The target is the bacterial acyl-CoA thioester hydrolase YbgC: MTLRVYYEDTDLAGIVYYANYLKFIERGRTEYVREIGLDQTKLKADQGIVFAVRRVEADYLAPAKFDDVLDVVTTLERASGARLVMRQVVERGGAVLFEALVTLVALSETGAPARLPAEIRQALS

The starting binder is an antibody Fv: VH: EVQLQQSGAELVRPGASVKLSCTASGFSFTLNYLHWVKQRPEQGLEWIGRISPGSGKTEYDPSFQGKATITADTSSNTAYLELSSLTSEDTAVYYCTRTNLSLNFYFVYWGQGTSVTVSS VL: DIQMTQSPASLSASVGETVTITCRASGNVSSYVAWYQQKQGKSPQLLVYNANNLYDGVPSRFSGSGSGTQYSLKINSLQPEDFGSYYCQHGHGSRGYTFGGGTKLEVK

The site on YbgC spans helical stretches around Glu35 and Ala123, strand residues including Val73 to Leu76 and Glu91, the Gly94 loop and the C-terminus. Numbering runs sequentially along each chain and follows no antibody scheme. All structures and outcomes here are computed, not measured, and real binding may differ.

The starting Fv is our first template, and the model cannot place it reliably on the target. The first variant has valine in place of heavy-chain Gly54, in CDR-H2. It is predicted to be a weaker binder than the template. Its placement is also uncertain, so no contact explains the result, and glycine stays.

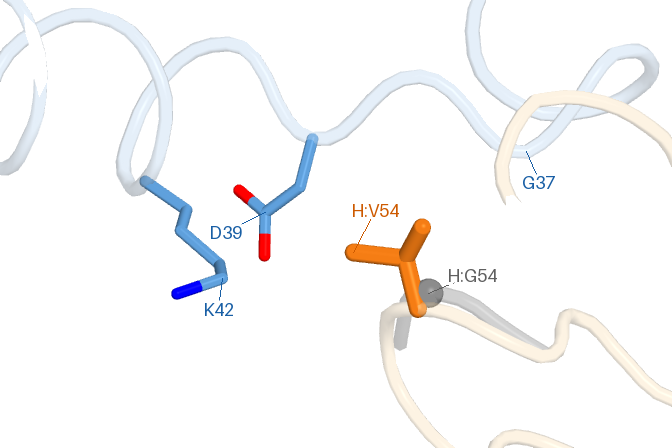
Heavy-chain Gly54 (gray) overlaid on the valine variant (orange), with target Gly37, Asp39 and Lys42 (blue). In every panel, a dashed line is a polar contact in that particular model; a bond that most other predictions lack is treated as absent in the text.

Next comes phenylalanine in place of heavy-chain Tyr33, a CDR-H1 residue with no assignable contacts. Carrying this mutation, the Fv improves in predicted binding and becomes the template. It now adopts a definite pose, with the ring against target Glu35 and Ile36. Presumably the hydroxyl is costly to bury there.

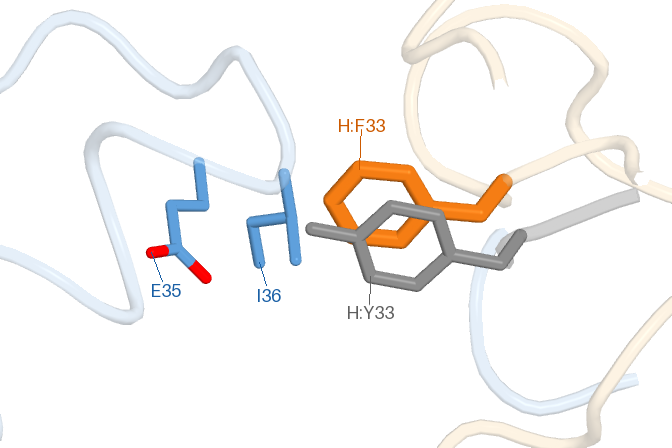
Phenylalanine in place of heavy-chain Tyr33, with target Glu35 and Ile36.

In CDR-H3, proline goes in place of heavy-chain Asn104, which hydrogen-bonds to the backbone of target Thr74. By the model's reckoning this is a stronger binder, and it is carried forward. Proline rests against target Thr75 and may stiffen the loop enough to repay the lost bond. Heavy-chain Asn32 also gains a hydrogen bond to the backbone of target Ala123.

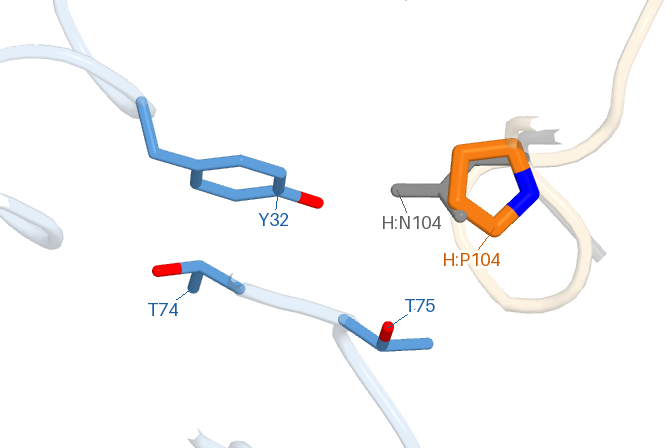
Proline in place of heavy-chain Asn104, with target Tyr32, Thr74 and Thr75.

Take phenylalanine in place of heavy-chain Lys57, a CDR-H2 residue with no persistent target contact. This variant is predicted to bind far more weakly, so lysine stays. The pose becomes uncertain, which no direct contact of the lysine explains.

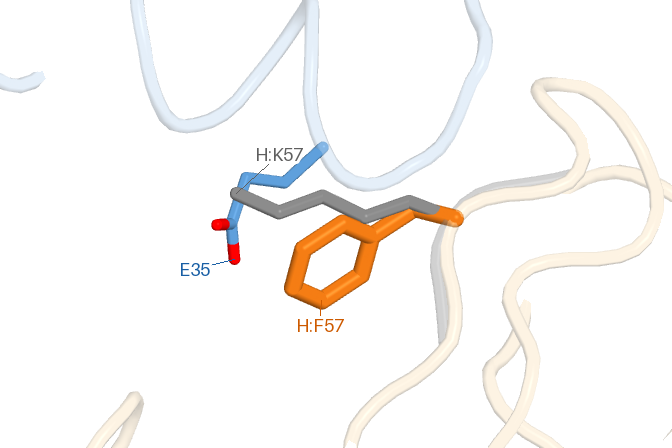
Phenylalanine in place of heavy-chain Lys57, overlaid on the template's pose, with target Glu35.

Isoleucine in place of heavy-chain Leu101 alters a CDR-H3 side chain lying against target Leu76 and Ala123. Modelled binding is impaired, and leucine is kept. Isoleucine retains both partners and even reaches target Leu124, but its beta branch may suit the loop less well. Touching more residues need not mean fitting better.

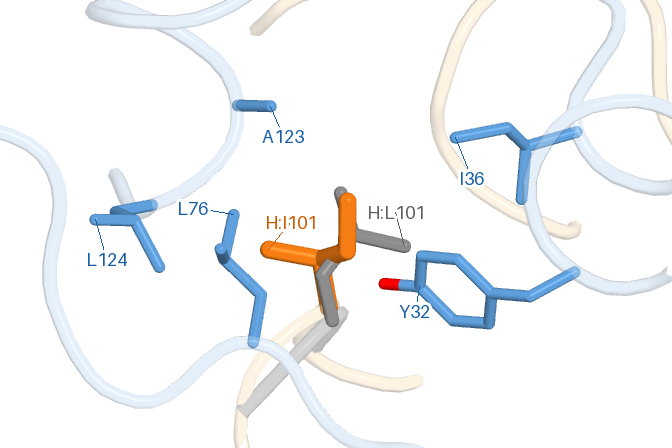
Isoleucine in place of heavy-chain Leu101, with target Leu76, Ala123 and Leu124.

Back in CDR-H2, threonine goes in place of heavy-chain Ser52, which hydrogen-bonds to the backbone of target Glu35. The model rates this a weaker binder, and serine stays. Threonine leans on target Ile36 without making that bond, perhaps because its methyl turns the hydroxyl away. Light-chain Ser30 also loses its packing against target Gly94.

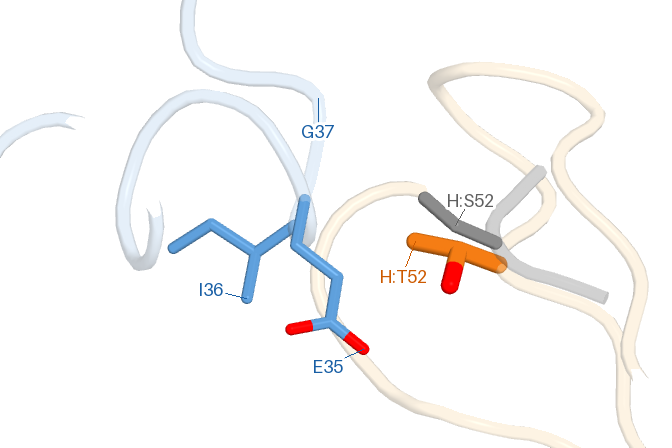
Threonine in place of heavy-chain Ser52, with target Glu35, Ile36 and Gly37.

Glutamine in place of heavy-chain Leu31 changes a CDR-H1 residue seated among target Ile36, Glu119, Ile120 and Ala123. The variant is expected to be a much weaker binder and is dropped. No reliable pose remains, probably because a polar amide is poorly accommodated in this largely hydrophobic patch.

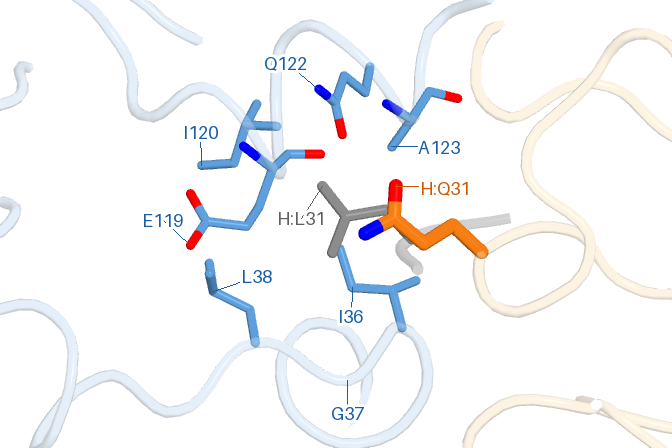
Glutamine in place of heavy-chain Leu31, with target Ile36, Glu119, Ile120 and Ala123.

Now consider histidine in place of heavy-chain Phe33, whose ring lies against target Glu35 in this template. Predicted binding is severely impaired, and phenylalanine stays. As with tyrosine, the model finds no settled pose, suggesting that this spot needs a ring without polar groups.

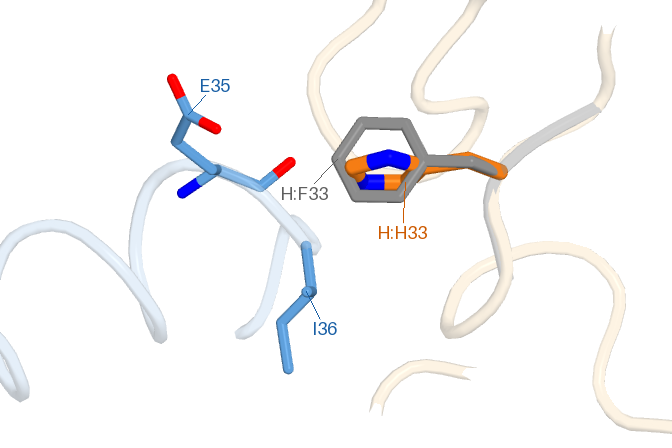
Histidine in place of heavy-chain Phe33, overlaid on the template's pose, with target Glu35 and Ile36.

In CDR-L3, serine goes in place of light-chain Gly93, which has no consistent target partner. The model judges this a stronger binder, making it the template. Serine only grazes target Val73, and light-chain Ser30 stops packing against target Gly94, so the contacts hardly explain the gain. A less flexible loop is one possibility.

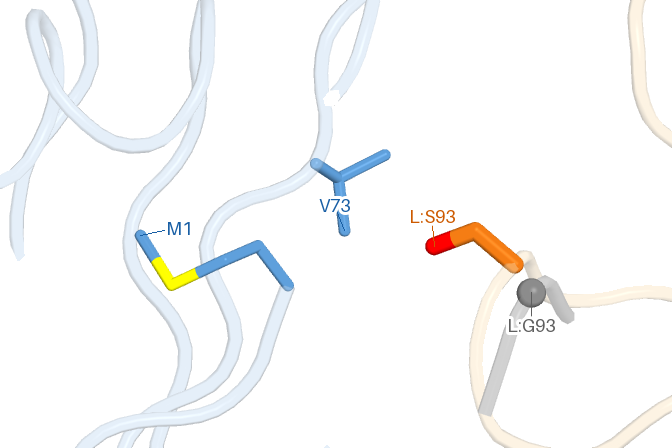
Serine in place of light-chain Gly93, with target Met1 and Val73.

Alanine in place of light-chain Tyr55 removes a CDR-L2 ring that makes no lasting contact with YbgC. The variant is predicted to bind about equally well, and the template stands. Alanine makes no contact either, consistent with a position outside the interface.

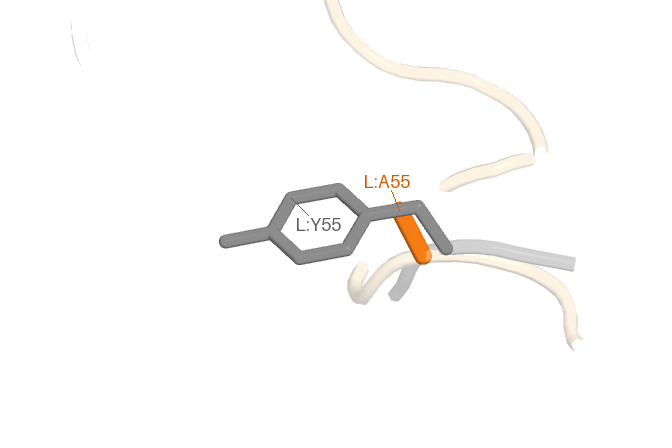
Alanine in place of light-chain Tyr55, with no target residue near enough to draw.

Methionine goes in place of heavy-chain Thr30, which hydrogen-bonds from CDR-H1 to target Glu119. Computed binding is essentially unchanged, so threonine remains. Methionine gives up the bond and just brushes target Ile36. That bond may be worth little, as is common where water competes.

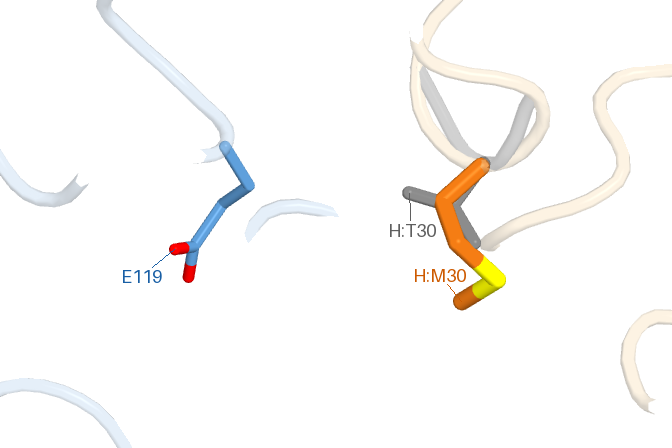
Methionine in place of heavy-chain Thr30, with target Glu119.

In CDR-L1 we have glycine in place of light-chain Ser30, currently hydrogen-bonded to the backbone of target Gly94. By the model's reckoning the variant binds more strongly, and it becomes the template. Glycine makes only glancing contact with target Gly94, so the benefit may come from backbone freedom or reduced crowding between the two loops.

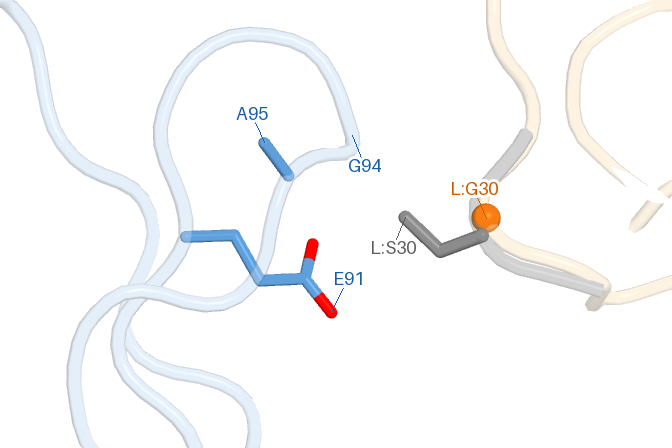
Glycine in place of light-chain Ser30, with target Glu91, Gly94 and Ala95.

Isoleucine in place of heavy-chain Phe105 changes the CDR-H3 residue resting on target Val73. This is a far weaker binder in the prediction, and phenylalanine is retained. The Fv loses its defined placement. Hydrophobicity alone seems insufficient, and the ring's reach and flat face probably matter.

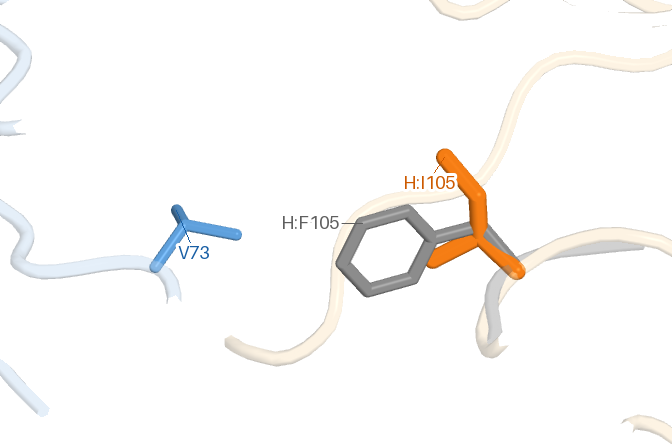
Isoleucine in place of heavy-chain Phe105, with target Val73.

Lysine goes in place of heavy-chain Leu31, which now contacts target Ile36, Leu38, Glu119, Ile120 and Ala123. Carrying it, the Fv is impaired in modelled binding, and leucine stays. Lysine keeps the first three partners but loses the other two, while heavy-chain Ser28 picks up target Gln122. Its methylenes may mimic leucine in part, which could explain why the pose survives with lysine but not glutamine.

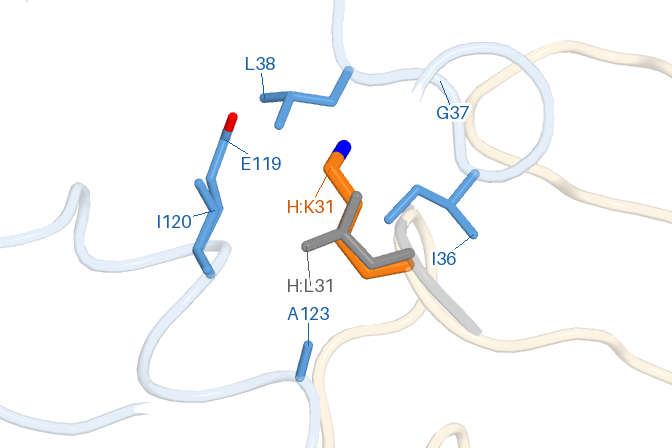
Lysine in place of heavy-chain Leu31, with target Ile36, Leu38, Glu119, Ile120 and Ala123.

Tryptophan in place of light-chain Asn28 enlarges a CDR-L1 residue that sits against target Gly94. The model makes this a weaker binder, so asparagine is kept. The indole finds only the same glycine, apparently adding bulk where there is no pocket to receive it.

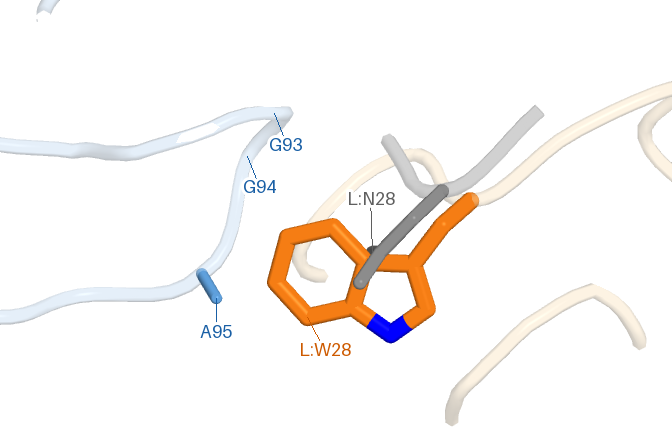
Tryptophan in place of light-chain Asn28, with target Gly93, Gly94 and Ala95.

The best design overall combines heavy-chain Phe33 and Pro104 with light-chain Gly30 and Ser93. It has a confidently modelled interface and is predicted to bind far better than the starting Fv.

Its sequence is: VH: EVQLQQSGAELVRPGASVKLSCTASGFSFTLNFLHWVKQRPEQGLEWIGRISPGSGKTEYDPSFQGKATITADTSSNTAYLELSSLTSEDTAVYYCTRTNLSLPFYFVYWGQGTSVTVSS VL: DIQMTQSPASLSASVGETVTITCRASGNVGSYVAWYQQKQGKSPQLLVYNANNLYDGVPSRFSGSGSGTQYSLKINSLQPEDFGSYYCQHGHSSRGYTFGGGTKLEVK

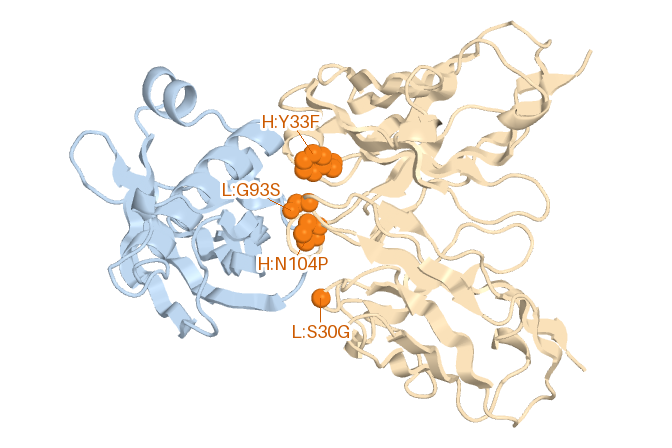
The final complex, with YbgC pale blue, the Fv pale orange and the mutated side chains as orange spheres.

Against YbgC, the predictions favor nonpolar side chains of quite particular shape. On the target's helices, that means leucine at heavy-chain 31 and phenylalanine at heavy-chain 33. Along the strand, heavy-chain Leu101, Pro104 and Phe105 cover target Leu76, Thr75 and Val73, respectively.

Polar contacts complete the modelled interface, though most are untested by mutation. Target Glu35 forms a salt bridge with heavy-chain Arg50, and its backbone hydrogen-bonds to heavy-chain Ser52 and Ser55. Heavy-chain Asn32, Arg98 and Asn100 hold the target's C-terminal backbone. Light-chain Tyr32 and His92 bond to target Glu91, and light-chain Ser94 to target Asp71. Nearby, the model prefers glycine at light-chain 30 and serine at light-chain 93.

The predictions argue against polar groups at heavy-chain 31 and 33, beta-branched replacements at heavy-chain 52, 54, 101 and 105, and bulky aromatics at heavy-chain 57 or light-chain 28.